# A nanobody on the helices of a Streptomyces carrier domain

Small helical domains pose a problem of mixed chemistry: their nonpolar patches lie close beside charged side chains, and a partner must cover the former without leaving the latter stripped of water and unpaired. The target here was the carrier domain-containing protein from Streptomyces, and the binder was a 117-residue nanobody, numbered sequentially along its chain. All structures and binding effects described here were computed, and none was measured in an experiment.

Target sequence: MTAAALLEILDDLRARPHAPDRAPVQHAALGYLTALVREGLDLDEQEPIPDDRPIGEVGVDSLLALELGDRIAEDIGVTLSAETLADQPTLRELADRLAAEVPAAAA

Starting nanobody: QVQLQESGGGLVQPGGSLRLSCAASGSISKAPIVGWYRQAPGKQRELVAAILFPDYTLYADSVKGRFTISRDNAKNTVYLQMNSLKPEDTAVYYCTAGRILKREVYWGQGTQVTVSS

The two are predicted to dock like this:
Amino acid sequence: MTAAALLEILDDLRARPHAPDRAPVQHAALGYLTALVREGLDLDEQEPIPDDRPIGEVGVDSLLALELGDRIAEDIGVTLSAETLADQPTLRELADRLAAEVPAAAA
Amino acid sequence: QVQLQESGGGLVQPGGSLRLSCAASGSISKAPIVGWYRQAPGKQRELVAAILFPDYTLYADSVKGRFTISRDNAKNTVYLQMNSLKPEDTAVYYCTAGRILKREVYWGQGTQVTVSS
């Protein structure tokens, strides 16, 4: 029951038709990534998380990066390579990547 | 350890408005997903509105334009402003909050909303 409710929210996000432009999908992906990092670093809601700094500078170490990769694959069905995460992308770059790879035209 | 407490439900005439509140305690104040579900008699529970932190919102098509979800971080409270209420909105409304990485989801006890002439 508990896990199913969370999955329902995420499934609604994944199942929505692709918007006429990419901005709503990228915005949702950035929010999802930011929420994962906030949780992984145990930050409160008031603490800003920059989306334009390498994730290592935000505080994402290699262990957390692996956890993020696993969760993204389970929740969205997108597999990020270890090399992608090791290249120290920004959250914005990752969000762009996810927005491009999420099934946007399930119609 | 984490508790969600809904309030603001009641009886209202069609076209009326209600504002639901959900007070959160404990560690759920850091929850990246907060939302409202509703369940009408004989129907499955359905998503009404959700916030995916920090500010991505989504709404069920049936409530879009009439309902607004919001969160007050200082008060650790989630709101659902319901305008232009219809008899079809009659249901028990449940507040929910979730942590994505840990796969933890919490539910309130629910508050009844009845829209009737």
């Amino acid at each position: 029951m508990t896990a199913a409710a969370l999955l329902e929210i995420l499934d609604d996000l994944r199942a929505r038709p692709h918007a006429p432009d990419r901005a709503p999908v990228q915005h949702a992906a950035l929010g999802y990534l930011t929420a994962l990092v906030r949780e992984g670093l145990d930050l409160d809601e008031q603490e800003p998380i920059p989306d334009d700094r390498p994730i290592g500078e935000v505080g994402v170490d290699s262990l957390l990066a692996l956890e993020l990769g696993d969760r993204i694959a389970e929740d969205i069905g997108v597999t990020l390579s270890a090399e992608t995460l090791a290249d120290q992308p920004t959250l914005r770059e990752l969000a762009d990547r996810l927005a491009a790879e999420v099934p946007a035209a399930a119609a | 350890q984490v508790q969600l407490q809904e309030s603001g439900g009641g009886l209202v005439q069609p076209g009326g408005s209600l504002r639901l509140s959900c007070a959160a305690s404990g560690s759920i104040s850091k929850a990246p997903i907060v939302g409202w579900y509703r369940q009408a008699p004989g129907k499955q529970r359905e998503l009404v509105a959700a916030i995916l932190f920090p500010d991505y919102t989504l709404y069920a098509d049936s409530v879009k334009g009439r309902f607004t979800i919001s969160r007050d971080n200082a008060k650790n409270t989630v709101y659902l402003q319901m305008n232009s209420l219809k008899p079809e909105d009659t249901a028990v409304y449940y507040c929910t909050a979730g942590r994505i990485l840990k796969r933890e989801v919490y539910w309130g006890q629910g508050t009844q909303v009845t829209v009737s002439s």

In the starting model, the nanobody's CDR2 loop lay against the target's Leu13, His27 and Ala28 and reached across to Arg38 and Glu45. CDR3 covered the target's Tyr32, Leu36, Glu39 and Arg71. Each mutant, carrying one or two nanobody changes, was compared with the best design so far, called the template.

## The CDR3 tip and the CDR2 loop

The CDR3 changes I100F and L101A caused a large fall in predicted affinity. Ile100 had rested against the target's Tyr32, Leu36 and Arg71, and Leu101 against Leu36, Glu39 and Glu67, while both backbones hydrogen-bonded to Glu39. The mutant could not be placed with confidence. A rigid ring may have crowded one position while alanine left a gap at the next.

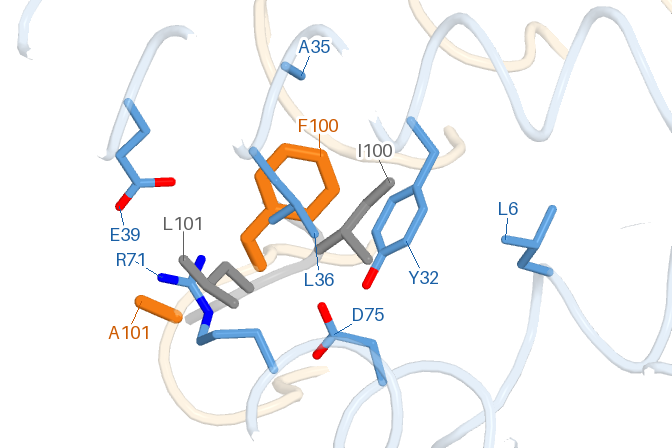
I100F and L101A near the target's Tyr32, Leu36, Glu39 and Arg71, with old side chains gray, new ones orange and target residues blue, as in all close-ups. The close-ups each come from a single predicted structure, whose polar contacts are dashed; the text goes by what most predictions agree on, which may be fewer bonds.

With L52H and D55L in CDR2, predicted affinity again fell steeply. Leu52 had only grazed the target's Ala28, whereas Asp55 had hydrogen-bonded to His27. No reliable complex emerged. Leucine cannot make that side-chain bond, and histidine brought polarity to a nonpolar position, so either could have been responsible.

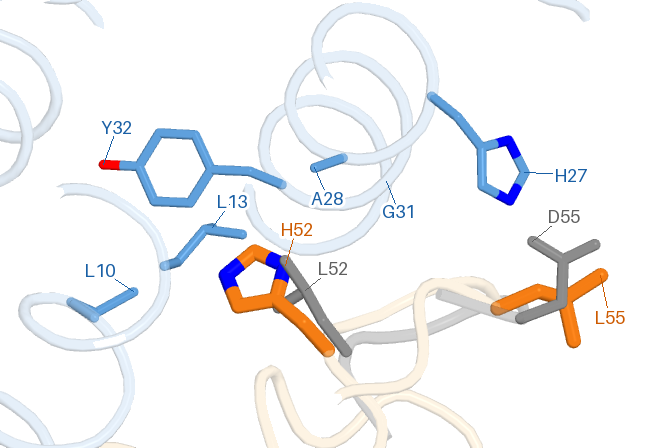
L52H and D55L, overlaid on the earlier pose, near the target's His27, Ala28 and Tyr32.

Pairing L52I in CDR2 with L101Y in CDR3 also lowered predicted affinity greatly and left the pose uncertain. Isoleucine merely moved a branch at a marginal contact. Tyrosine, much longer and flatter than leucine, may have fitted poorly among the target's Leu36, Glu39 and Glu67, although its effect was not isolated.

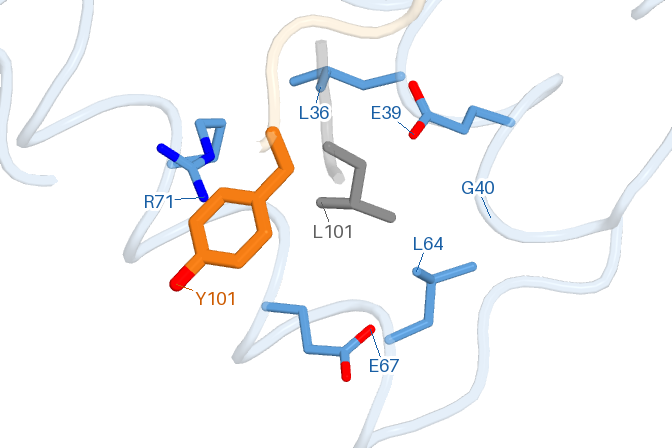
L101Y, overlaid on the earlier pose, among the target's Leu36, Glu39, Glu67 and Arg71.

F53D in CDR2 and K102Y in CDR3 left predicted affinity essentially unchanged. Phe53 had leaned on the target's Arg38 and Glu45; aspartate touched Ala35 and formed a salt bridge with Arg38, but sat near the like charge of Glu45. Tyr102 kept contact with the target's Glu39 without the backbone hydrogen bond that Lys102 had made. Elsewhere, the nanobody's Tyr37 and Ile100 picked up the target's Glu8 and Leu6, respectively. Gains and losses apparently cancelled, and the template was retained.

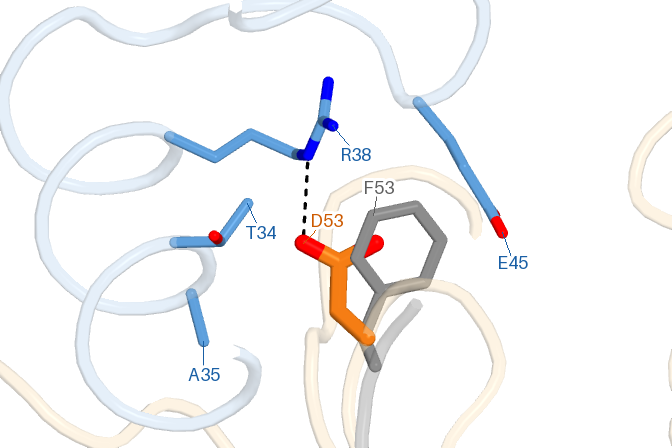
F53D beside the target's Ala35, Arg38 and Glu45.

## The rim near the target's Arg16

Predicted affinity fell with L58W in CDR2 and R99H in CDR3. Leu58 had lightly brushed the target's Asp12 and Arg16, and Arg99 had lain against Glu39. Tryptophan demanded more room, while histidine gave up reach and most of the positive charge beside an acid. With no dependable pose for the mutant, both explanations remained conjectures.

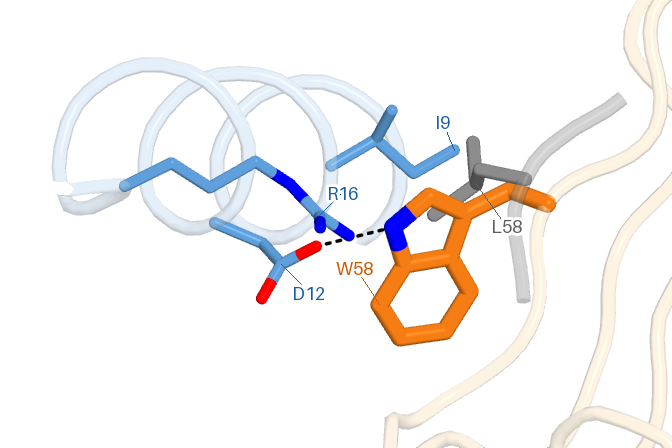
L58W near the target's Ile9, Asp12 and Arg16.

Y59W in CDR2 made no appreciable difference to predicted affinity. The backbone of Tyr59 had hydrogen-bonded to the target's Arg16, which tryptophan scarcely reached. The nanobody's Lys30 also lost its salt bridge to the target's Asp42, and Tyr56 its contact with His27. These interactions seemed to contribute little overall, and the starting design remained the template.

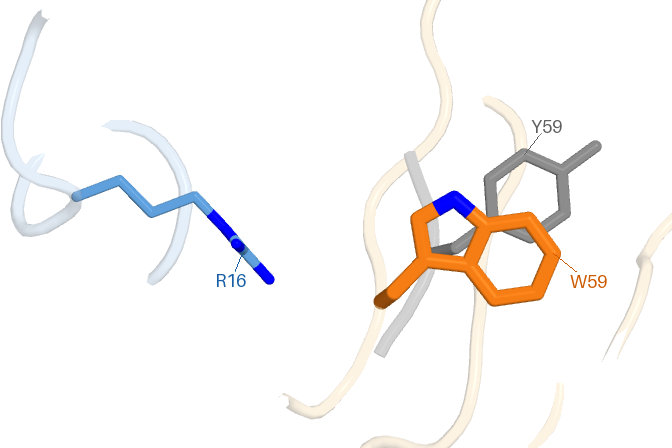
Y59W beside the target's Arg16.

## The target's N-terminus and Arg71

I33Q in CDR1, together with R103Q in CDR3, raised predicted affinity, and this mutant became the template. Ile33 had hardly reached the target's Leu6, whereas glutamine settled against Thr2. Arg103 had formed salt bridges with the target's Glu74 and Asp75, but close to the positive Arg71. Neutral glutamine kept the contact with Arg71 and gave up both the bridges and the repulsion. Exposed salt bridges are often worth little, so this may have been a favorable trade, though the credit belonged to the pair.

The surrounding contacts moved too. The nanobody's Tyr37 met the target's Met1 and Leu101 packed against Arg71, while Pro32 left Ala35 and Tyr56 left His27 and Ala28. Phe53 now occupied a largely nonpolar patch formed by the target's Leu6, Ile9, Gly31, Tyr32 and Ala35.

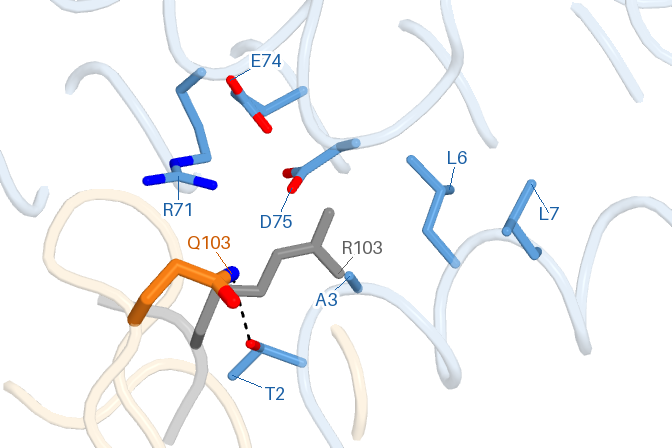
R103Q with the target's Arg71, Glu74 and Asp75.

## The face around the target's Ile9 and Ala28, and the Leu36 patch

On this template, Y56W in CDR2 brought a large fall in predicted affinity. Tyr56 had rested on the target's Ile9, and its replacement yielded no trustworthy pose. As this was a single change, it suggested that the space between the helices could not accommodate the wider indole ring.

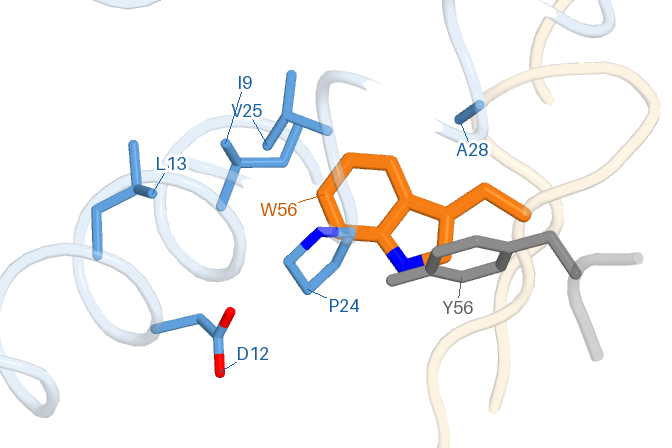
Y56W near the target's Ile9, Asp12, Leu13 and Ala28.

Combining F53M with Y56W likewise sent predicted affinity far below the template's. Flexible methionine replaced the ring that had covered the target's Leu6, Gly31 and Tyr32, and again the complex was unresolved. Y56W alone had done comparable harm, so this mutant revealed little about methionine except that it offered no rescue.

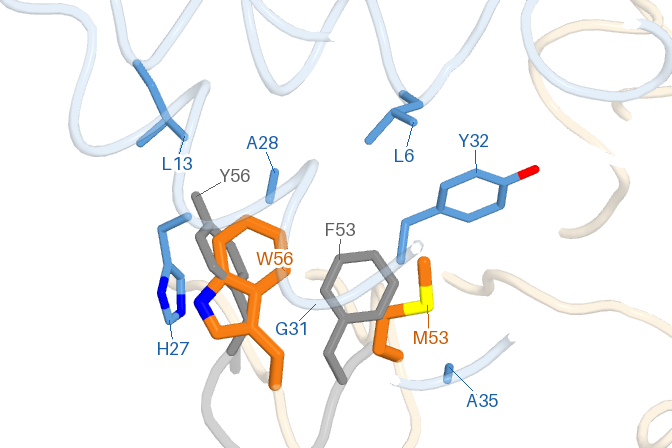
F53M and Y56W near the target's Leu6, His27, Ala28 and Tyr32.

For I100T and E104L in CDR3, predicted affinity fell sharply. Ile100 had covered the target's Tyr32 and Leu36 while its backbone bonded to Glu39; Glu104 had made no lasting contact. No convincing pose was found. Threonine retains isoleucine's branching but is smaller and polar, so poorer nonpolar packing was a plausible cause, although an effect of Leu104 on the loop could not be excluded.

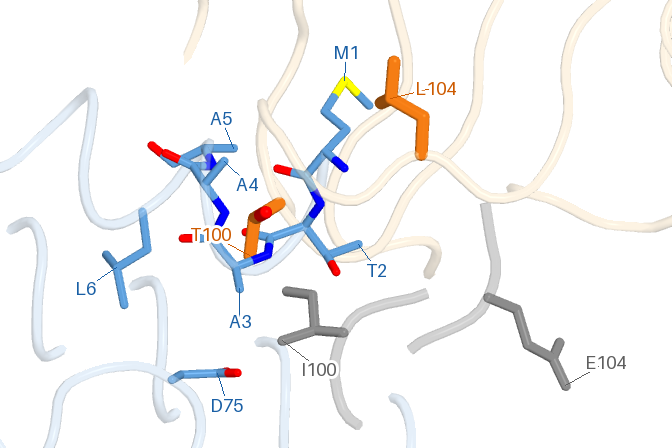
I100T and E104L, overlaid on the earlier pose, near the target's Met1, Thr2, Leu6 and Asp75.

Y56F in CDR2 produced a rise in predicted affinity and was carried forward. Where tyrosine had touched the target's Ile9, phenylalanine lay against His27 and Ala28. The two differ only by a hydroxyl, and its removal probably let the ring settle on this helix without the cost of dehydrating a polar group.

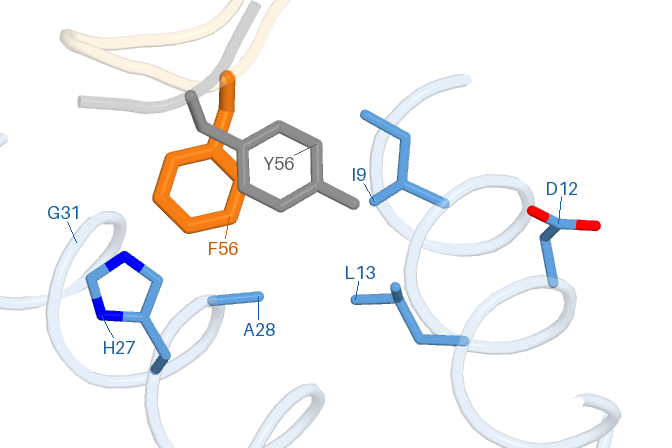
Y56F among the target's Ile9, His27 and Ala28.

Predicted affinity dropped a long way with the CDR2 changes L52G and F53Y, and the mutant's position was uncertain. Leu52 by now packed against the target's Ala5 and Ile9, and Phe53 against Leu6, Gly31 and Tyr32. Glycine removed a whole side chain and may have loosened the loop, while tyrosine may have pushed a hydroxyl into nonpolar surroundings.

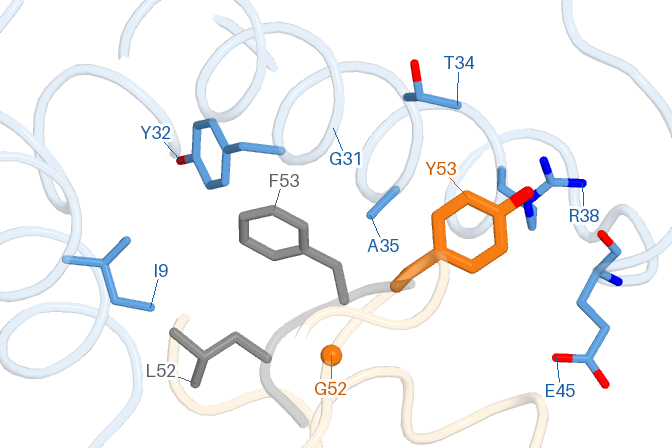
L52G and F53Y, overlaid on the earlier pose, near the target's Ile9, Gly31, Tyr32 and Ala35.

R99L and I100M in CDR3 led to another large fall in predicted affinity, without a credible pose. Leucine removed Arg99's positive charge from beside the target's Glu39. Methionine preserved the nonpolar character of Ile100 over Tyr32 and Leu36, but lacked its compact, branched shape. Neither loss could be assessed separately.

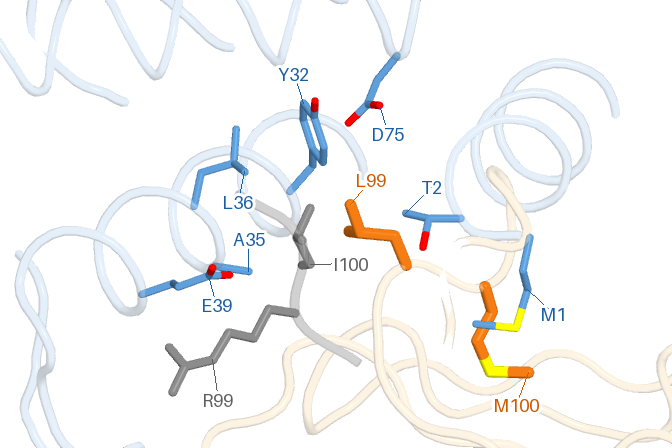
R99L and I100M, overlaid on the earlier pose, near the target's Tyr32, Leu36 and Glu39.

Restoring two original residues through F56Y and Q103R lowered predicted affinity. Residue 56 left the target's His27 and Ala28 for Ile9 and gained a hydrogen bond to Asp12. Arg103 recovered its salt bridges to the target's Glu74 and Asp75, along with its proximity to Arg71, and the backbone of Leu101 bonded to Arg71. These added polar interactions apparently failed to repay the altered ring packing and the repulsion.

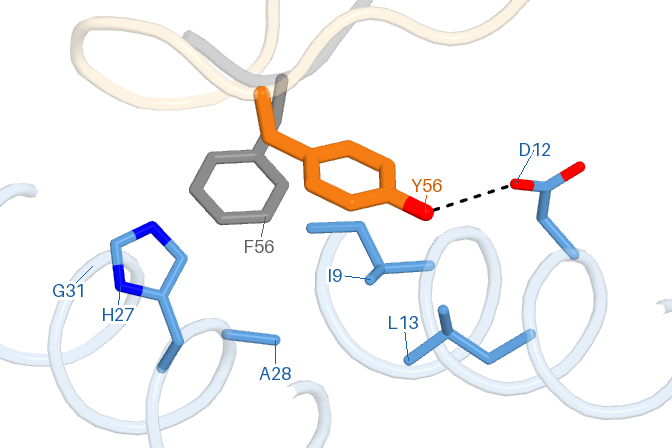
F56Y near the target's Ile9, Asp12, His27 and Ala28.

## The target's first helix and its neighbor

With F53M alone, predicted affinity fell. Phenylalanine had spanned the target's Leu6, Gly31 and Tyr32, whereas methionine lay along Gly31, Thr34 and Ala35, and the whole pose shifted. The nanobody's Leu52 lost the target's Ala5 and Ile9, despite new contacts from Leu47 to Ala5, Pro54 to Glu45 and Phe56 to Gly31. The ring thus seemed to hold CDR2 across both helices in this template. Aspartate had been tolerated earlier, but alongside K102Y and when residue 53 faced Arg38.

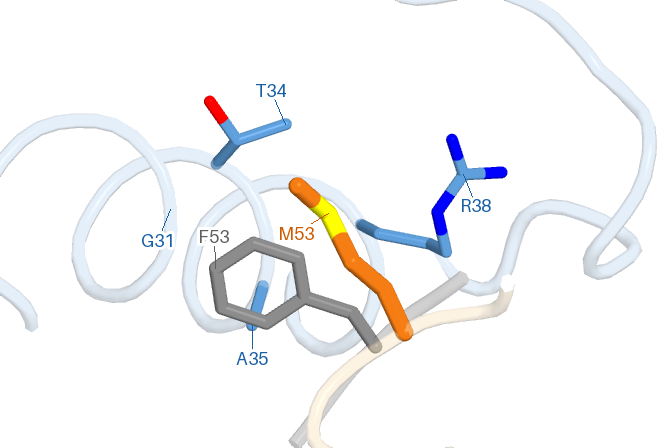
F53M near the target's Gly31, Thr34 and Ala35, with the old binder overlaid on the new pose.

Predicted affinity rose with L58F in CDR2 and K102R in CDR3, and both entered the template. Phe58 kept leucine's contacts with the target's Ala5 and Ile9 and extended them to Glu8. Arg102, like lysine, made a backbone hydrogen bond to the target's Glu39 and a salt bridge to Glu67. Two polar links disappeared, from the nanobody's Lys30 to Asp42 and from Asn73 to Glu45. Broader coverage of the first helix was a reasonable explanation, but arginine may also have contributed.

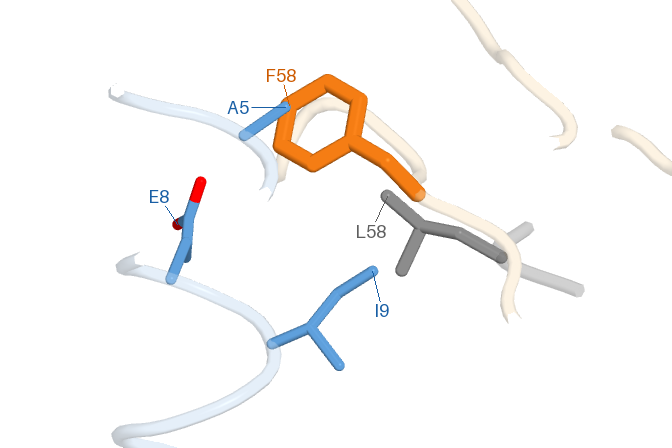
L58F against the target's Ala5, Glu8 and Ile9.

F56N in CDR2 reduced predicted affinity. Asparagine touched the target's Ile9 and Ala28 but gave up the ring's contact with His27. The nanobody's Asp55 bonded to His27 instead, Leu52 moved from the target's Ala5 and Ile9 to Tyr32, Phe53 lost Leu6, and Phe58 reached Asp12. A small polar residue appeared unable to maintain the loop's nonpolar packing, and the template kept Phe56.

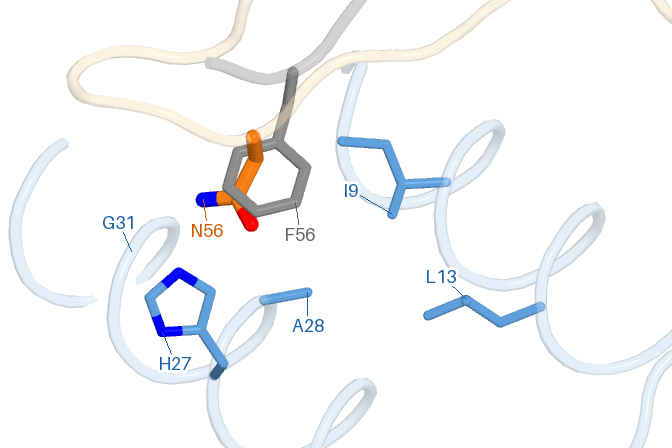
F56N among the target's Ile9, His27 and Ala28.

## The assembled interface

The best design carried I33Q, Y56F, L58F, K102R and R103Q. Its predicted affinity was far above that of the starting nanobody, although its modelled interface was only moderately certain.

Final nanobody: QVQLQESGGGLVQPGGSLRLSCAASGSISKAPQVGWYRQAPGKQRELVAAILFPDFTFYADSVKGRFTISRDNAKNTVYLQMNSLKPEDTAVYYCTAGRILRQEVYWGQGTQVTVSS

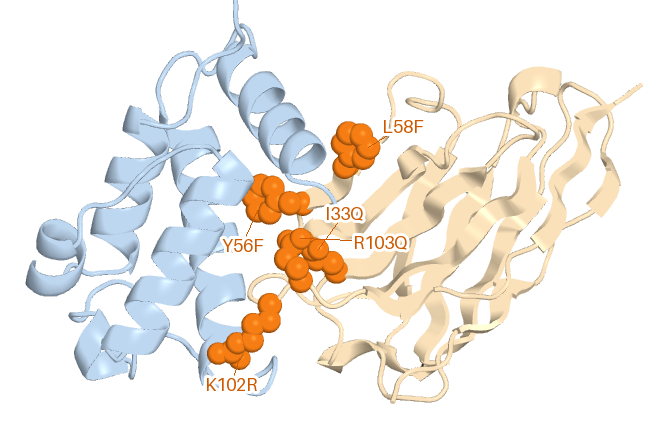
The final complex, with the target pale blue, the nanobody pale orange and side chains that differ from the start as orange spheres.

The predictions favored a nonpolar CDR2 spread across two target helices: Leu52 on Ala5, Leu6 and Ile9; Phe53 on Leu6, Gly31, Tyr32 and Ala35; Phe56 on His27 and Ala28; and Phe58 on Ala5, Glu8 and Ile9. The evidence was clearest at position 56, where phenylalanine surpassed tyrosine and asparagine, and where tryptophan had fared badly.

In CDR3, they favored branched aliphatic residues at 100 and 101 over the target's Leu36, with backbone hydrogen bonds to Glu39. Basic residues at 99 and 102 paired with the target's Glu39 and Glu67, while neutral glutamine suited 103 beside Arg71, as it did 33 near the target's N-terminus. These preferences rested on paired changes and were less certain. On the computed evidence, a binder should avoid oversized or polar replacements within the nonpolar contacts, and should not pursue extra salt bridges at the price of a like charge nearby.